Q: The target is a blue (type 1) copper domain-containing protein from Gammaproteobacteria, possibly a single domain of it: MPNKSRARFITSIFILAFSFGVAQAGEHEIGMAGWEFNPAELTITAGETVVWYNDDDTNHDIAFEIEFENAPTLEKPHKVRSTKRYAMTFNQPGIYRYTCKIHRDYDMKGVIIVKEADK

The starting binder is a nanobody, numbered sequentially along its chain: QVQLAESGGGLVQAGGSLRLSCAASGRTSDLEKMGWFRQAPGKERDFVAGINLGSGSTYYADSVKGRFTITRDNYKNTLYLQMDSLKPEDTAVYYCKGVLKPPGSPRFYNVWGQGTLVTVSS

Predicted structure:
Amino acid sequence: MPNKSRARFITSIFILAFSFGVAQAGEHEIGMAGWEFNPAELTITAGETVVWYNDDDTNHDIAFEIEFENAPTLEKPHKVRSTKRYAMTFNQPGIYRYTCKIHRDYDMKGVIIVKEADK
Amino acid sequence: QVQLAESGGGLVQAGGSLRLSCAASGRTSDLEKMGWFRQAPGKERDFVAGINLGSGSTYYADSVKGRFTITRDNYKNTLYLQMDSLKPEDTAVYYCKGVLKPPGSPRFYNVWGQGTLVTVSS
């Protein structure tokens, strides 16, 4: 029973791309409770991710003072319910100040400082 | 872990005073902040007063500024709320809250007391 060796087209090349050769994205945690972001000041490298955890029994939100990309703003804050989390990846170097709009009167604010990746 | 026990609630006439106490026990070295909250029937639990245990900074809701004073006794691990010039709208269950910030972690842990009832009659 002859089998035709070229009856099918075979595309067999799969290339697994390396994620990166220059900069490594990391994750950084920020806790929210007691009218505080902890740490209140966080320095990261461009391409890294920040994860906010609401460790409190009440709602908190995240609102950046300036508009950039899809970040939550004072006019459209992102609510983080108790025990939930929120994550953002920061790709552009800069200084990103933010607050919990619910608790502005208690000075609940933070800053993300994003540095360029090493060369 | 950490336990909080409130005391000092009761019935008082408008214009009167009460002092609430919150005794903290257990692993209290991780306590960063403590505070008082209150809940009137059918209402949400509202912030009253707080203190940062490291800096000593104090914070008050606008409705109690000038009437209530938060203090603490480091030796006894006890938080106090002195409530003066009490009004009927101060009637609520008062809760003590502790905020723990363990070293080497960005995460918080909260503890609550069981509450103490304050009734202010007109």

Where do they meet?

A: The site includes the target's strand residues Glu29, Gly31, Met32, Ala33, Glu36, Asn38 and Tyr53, and its loop residues Gly34, Trp35, Pro39, Asp55, Asp56, Asp57 and Tyr106. All structures and binding outcomes here are computed by a prediction model, not measured. Each trial alters the best design so far, called the template, and is compared with it.

Q: What does Tyr109→Asp do in the binder's CDR3?

A: Predicted binding is improved, and the swap joins the template. Neither side chain makes steady contact with the target, so the contacts do not explain the gain.

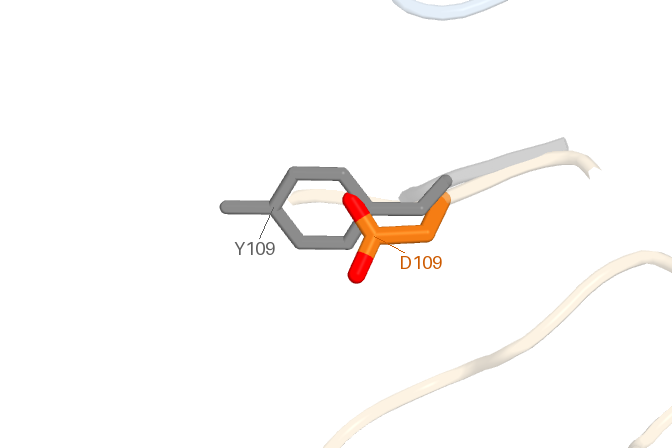
Tyr109→Asp, with no target residue near enough to draw; close-ups show old side chains in gray, new ones in orange and target residues in blue. Dashes in these pictures mark polar contacts in a single prediction; the text follows the consensus of the predictions, so the two can differ.

Q: How does the neighboring swap, Phe108→Leu, fare?

A: It is predicted to be very harmful. The binder's Phe108 lies against the target's Gly31, Met32, Ala33, Glu36, Asn38 and Asp55, and its backbone hydrogen-bonds to Asp55. With leucine, no reliable binding arrangement emerges. A smaller, branched side chain probably cannot cover this patch as a flat ring does.

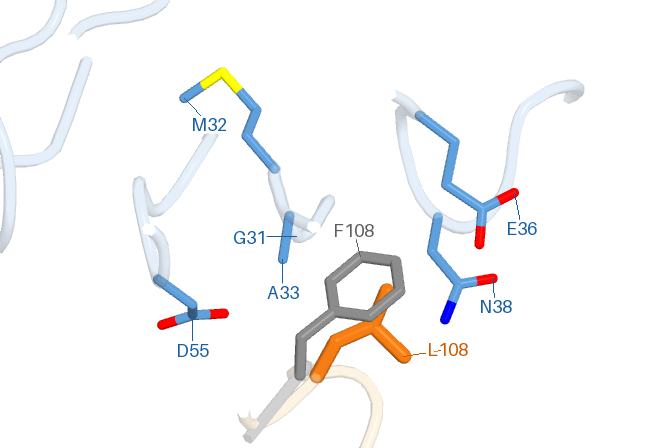
Phe108→Leu with the target's Gly31, Met32, Ala33, Glu36, Asn38 and Asp55.

Q: What about Lys33→Gly in CDR1, Gly50→Arg and Tyr59→Pro in CDR2, and Pro106→Leu in CDR3?

A: This variant is predicted to bind much more weakly. Gly33 gives up the lysine's salt bridge to the target's Glu36 and hydrogen bond to Gly34. Pro59 loses the tyrosine's packing on the target's Trp35. Leu106 only grazes the target's Glu29, without the proline's backbone hydrogen bonds to Gly31 and Asn38. Arg50 does pair with the target's Glu36, but the whole binder shifts, and no single swap can be blamed.

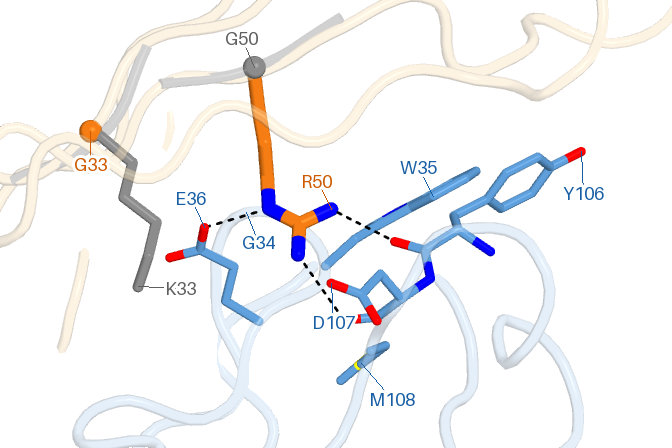
Gly50→Arg and Lys33→Gly, with the old binder laid onto the new pose, near the target's Gly34, Trp35, Glu36 and Tyr106.

Q: And Leu31→Ile, Lys33→Leu, Tyr59→Ile and Lys101→Arg together?

A: Predicted affinity increases, and all four are carried forward. Leu33 trades the lysine's polar contacts for packing on the target's Trp35 and Glu36, while the binder's Asn52 gains a hydrogen bond to Glu36. Ile59 keeps contact with the target's Trp35 and adds Tyr106. In CDR3, Arg101 hydrogen-bonds to the target's Asn38, where lysine formed a salt bridge with Glu36. Position 31 has no steady contact either way. Aliphatic side chains plausibly suit the target's aromatic rings, though this trial cannot divide the credit.

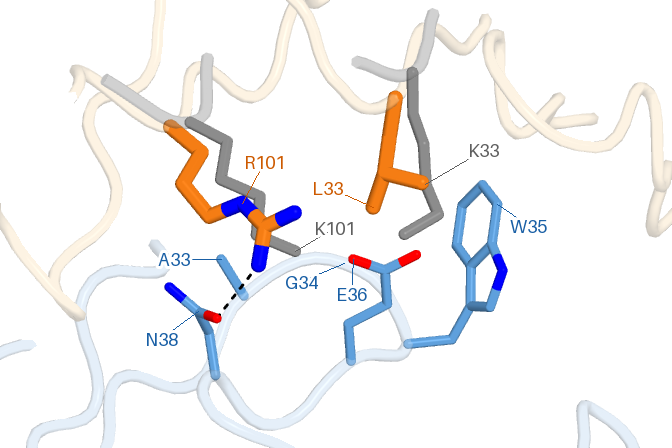
Lys33→Leu and Lys101→Arg with the target's Ala33, Gly34, Trp35, Glu36 and Asn38.

Q: What follows from Arg101→Pro, Ser105→Ala, Arg107→Phe and Phe108→Tyr, all in CDR3?

A: The result is expected to be a far weaker binder, and it has no dependable placement on the target. Proline cannot supply Arg101's hydrogen bond to the target's Asn38, nor phenylalanine Arg107's salt bridge to Asp55. The binder's Ser105 only brushed the target's Asn38, while tyrosine adds a hydroxyl to the closely packed ring at 108. Several swaps could contribute.

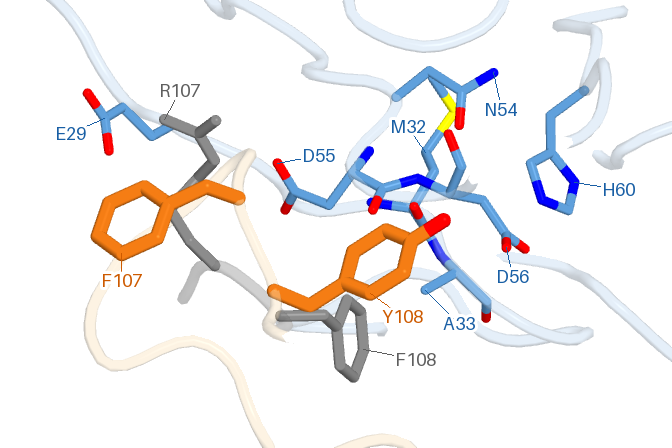
Phe108→Tyr and Arg107→Phe, laid onto the earlier design's pose, near the target's Glu29, Met32, Ala33 and Asp55.

Q: How about Gly50→Tyr, Lys97→Glu, Arg101→Lys and Arg107→Thr?

A: Predicted binding is sharply reduced, and the binder's position is again uncertain. In the template's CDR3, Lys97 pairs with the target's Asp56 and Asp57, and Arg107 with Asp55. Removing both positive charges and adding a negative one probably suits this acidic loop poorly. Tyr50 also adds bulk near the target's Trp35, and Lys101 shortens the side chain facing Asn38, so the causes remain entangled.

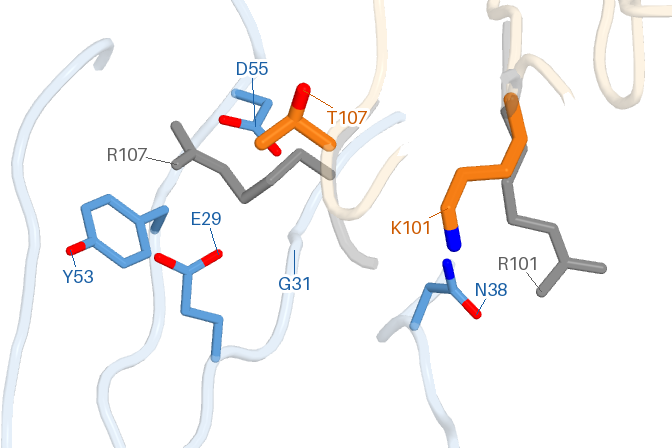
Arg107→Thr and Arg101→Lys, laid onto the earlier design's pose, near the target's Glu29, Gly31, Asn38, Tyr53 and Asp55.

Q: What does Leu33→Lys do alone?

A: It is predicted to be harmful, so leucine stays. Lysine regains its salt bridge to the target's Glu36 and hydrogen bond to Gly34, and still touches Trp35. The binder's Arg101 also pairs with that glutamate, but Asn52 loses its hydrogen bond to it. The extra salt bridges may not repay the cost of taking charged groups out of water.

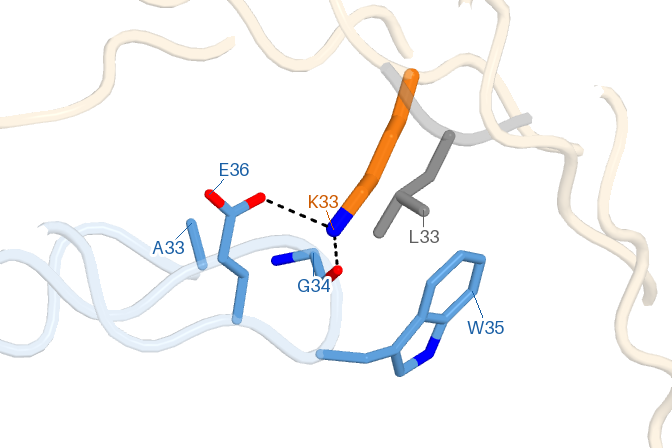
Leu33→Lys with the target's Ala33, Gly34, Trp35 and Glu36.

Q: And Leu33→Lys combined with Glu32→Asp?

A: Predicted affinity decreases. The binder's Asp32 remains near the like-charged Glu36 of the target but no longer presses against it. Lys33 forms its salt bridge and loses leucine's packing on the target's Trp35, and the binder's Asn52 again lets go of Glu36. Lysine alone also lowers predicted affinity, making it the likely cause.

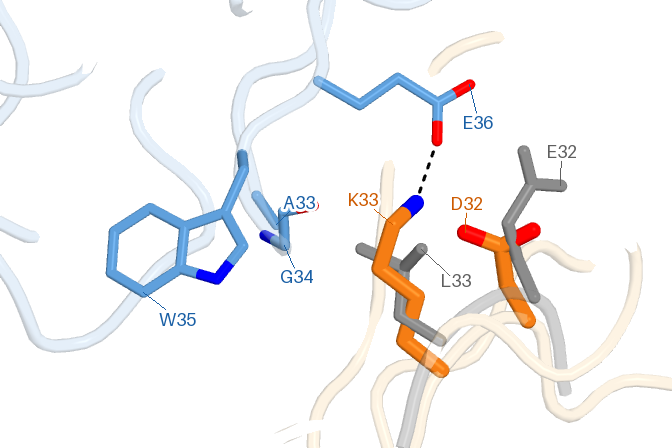
Leu33→Lys and Glu32→Asp with the target's Ala33, Gly34, Trp35 and Glu36.

Q: What happens with Glu32→Asp and, in CDR2, Ser55→Thr?

A: This design is predicted to bind more tightly and becomes the template. The shorter Asp32 stops packing against the target's Glu36, which may ease their repulsion, although the charges stay close. The binder's position 55 has no steady contact before or after. Neither swap is tested alone, so the gain belongs to the pair.

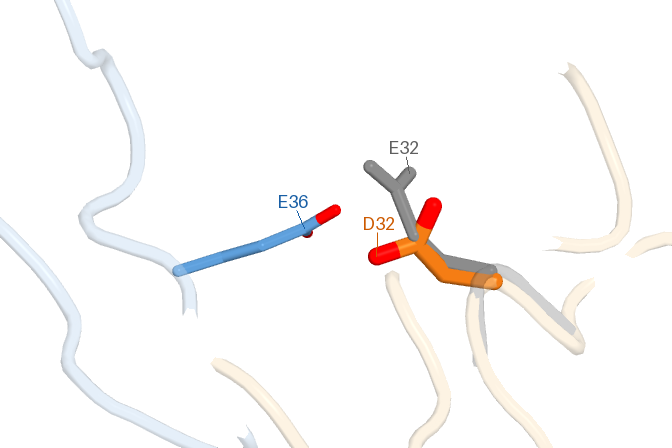
Glu32→Asp with the target's Glu36.

Q: How do Pro106→Trp and Phe108→Leu fare?

A: The pair is predicted to be very harmful, leaving no trustworthy complex. The binder's Pro106 rests on the target's Glu29 and makes a backbone hydrogen bond to Asn38, an arrangement bulky tryptophan might disturb. But Leu108 alone has a similar effect, so tryptophan's own contribution is unknown.

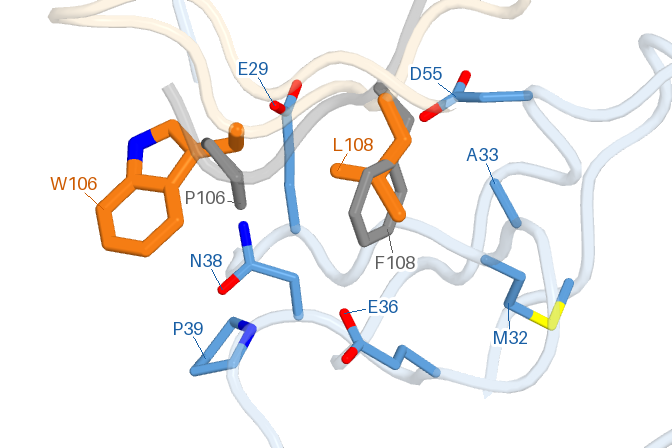
Phe108→Leu and Pro106→Trp, laid onto the earlier design's pose, near the target's Glu29, Met32, Ala33, Asn38 and Asp55.

Q: What about Arg107→Glu?

A: Predicted affinity decreases steeply, and no convincing binding mode remains. The binder's arginine lies against the target's Tyr53 and Asp55 and forms a salt bridge with the latter. Glutamate presumably turns that attraction into repulsion.

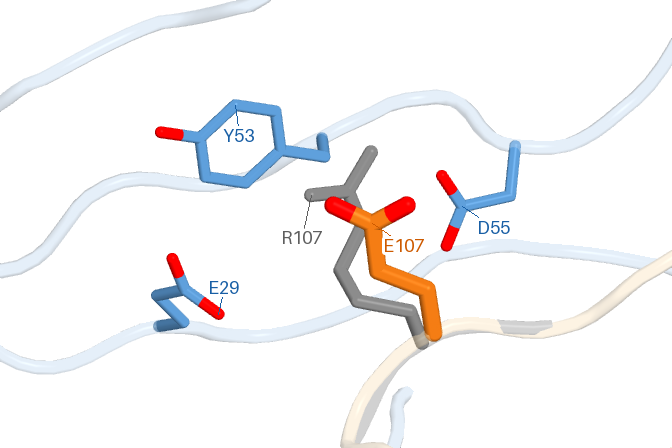
Arg107→Glu, laid onto the earlier design's pose, with the target's Glu29, Tyr53 and Asp55.

Q: What comes of Leu33→Lys, Ser57→Lys, Ile59→Tyr and Phe108→Tyr?

A: The variant is expected to be a much weaker binder. Tyr108 keeps the phenylalanine's contacts and adds a hydrogen bond to the target's Glu36, while Tyr59 touches Trp35 and Tyr106 as isoleucine does. Lys57 in CDR2 merely skims the target's Tyr106 and Asp107. Lys33 again replaces packing on the target's Trp35 with a salt bridge to Glu36, and the binder's Asn52 loses its hydrogen bond. The contacts hardly account for so large a drop.

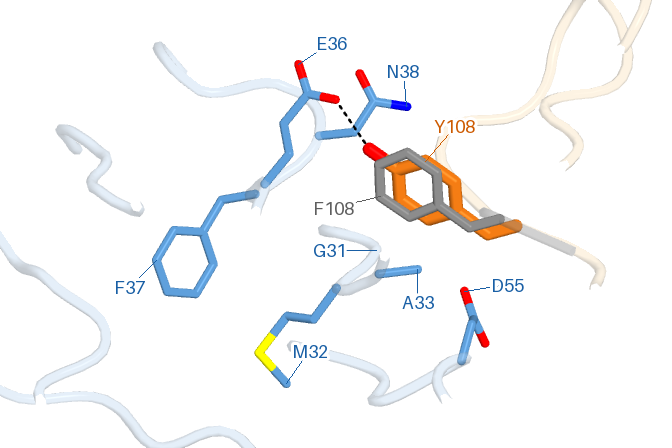
Phe108→Tyr with the target's Gly31, Met32, Ala33, Glu36, Asn38 and Asp55.

Q: And just Ile59→Tyr with Phe108→Tyr?

A: Predicted binding is greatly reduced. Tyr59 still meets the target's Trp35 and Tyr106, but Tyr108 loses contact with Gly31 and Met32. Its hydroxyl may fit this patch poorly. That remains an inference, since both swaps come together and the same contacts survive in the previous trial.

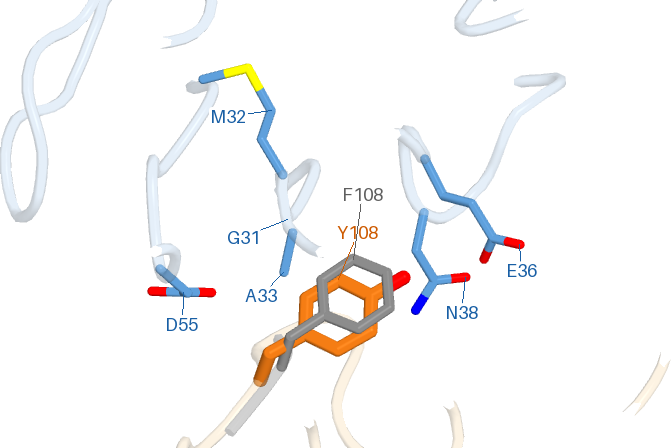
Phe108→Tyr beside the target's Gly31, Met32, Ala33, Glu36, Asn38 and Asp55.

Q: What do Asp32→Lys, Leu33→Lys, Met34→Leu and Arg101→Lys do?

A: Together they are predicted to bind far more weakly. Lys32 removes the like charge near the target's Glu36 but gains no steady contact, and Leu34 loses methionine's faint touch on Trp35. Lys101 holds the target's Asn38 but lacks the salt bridge to Glu36 that Arg101 makes in the current template. Lys33 pairs with that glutamate, once more without leucine's packing or the binder's Asn52 hydrogen bond. Adding positive charge near this acid seems insufficient in itself.

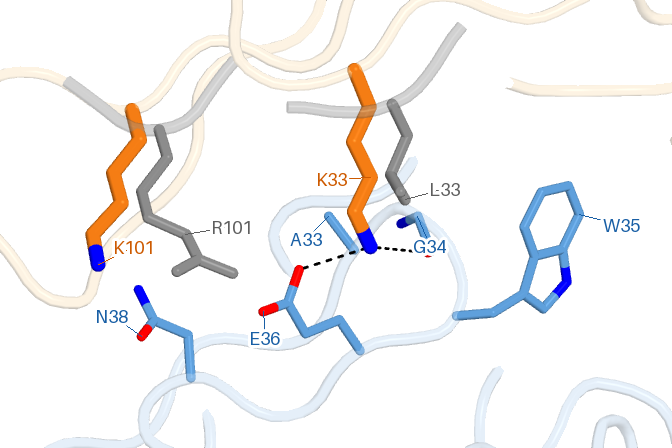
Leu33→Lys and Arg101→Lys with the target's Ala33, Gly34, Trp35, Glu36 and Asn38.

Q: How does Asn52→Ser in CDR2 fare?

A: Predicted affinity decreases, so asparagine stays. It hydrogen-bonds to the target's Glu36, whereas serine only grazes Trp35 and is probably too short to reach the acid. Losing this bond may also be part of the cost of Lys33.

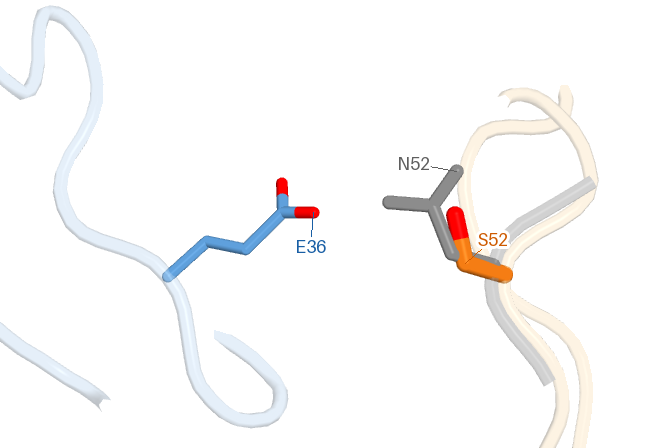
Asn52→Ser with the target's Glu36.

Q: Which design is best overall?

A: It carries Leu31→Ile, Glu32→Asp, Lys33→Leu, Ser55→Thr, Tyr59→Ile, Lys101→Arg and Tyr109→Asp. It is predicted to bind much more tightly than the start, with a confidently modelled interface. Its sequence is: QVQLAESGGGLVQAGGSLRLSCAASGRTSDIDLMGWFRQAPGKERDFVAGINLGTGSTIYADSVKGRFTITRDNYKNTLYLQMDSLKPEDTAVYYCKGVLRPPGSPRFDNVWGQGTLVTVSS

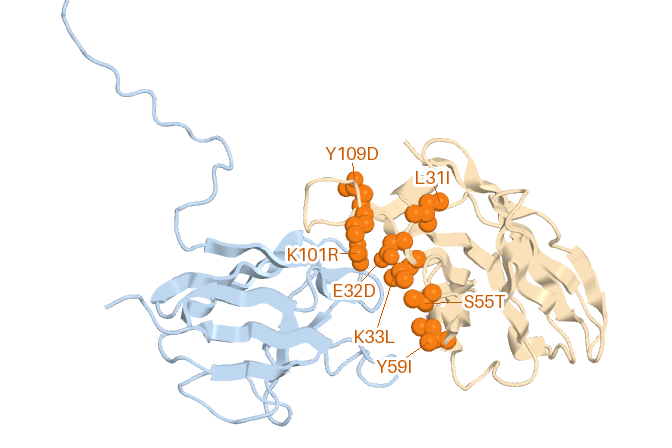
The final complex, with the target in pale blue, the binder in pale orange and side chains that differ from the start as orange spheres.

Q: What does this target want from a binder?

A: The predictions favor a CDR3 with phenylalanine at 108, covering the target's Gly31 to Ala33, and arginine at 107, pairing with its Asp55. Single swaps support both. The binder's Lys97 against the target's Asp56 and Asp57, Pro106 against Glu29, and Arg101 against Glu36 and Asn38 look useful but are only changed in combinations. Binder residues Asn110 and Trp112 also hold the acidic loop, though neither is varied.

Around the target's Trp35, Glu36 and Tyr106, the predictions favor aliphatic packing from the binder's Leu33 and, less certainly, Ile59, with Asn52 supplying a neutral hydrogen bond to Glu36. They argue against leucine at 108, glutamate at 107, lysine at 33, serine at 52, and paired tyrosines at 59 and 108.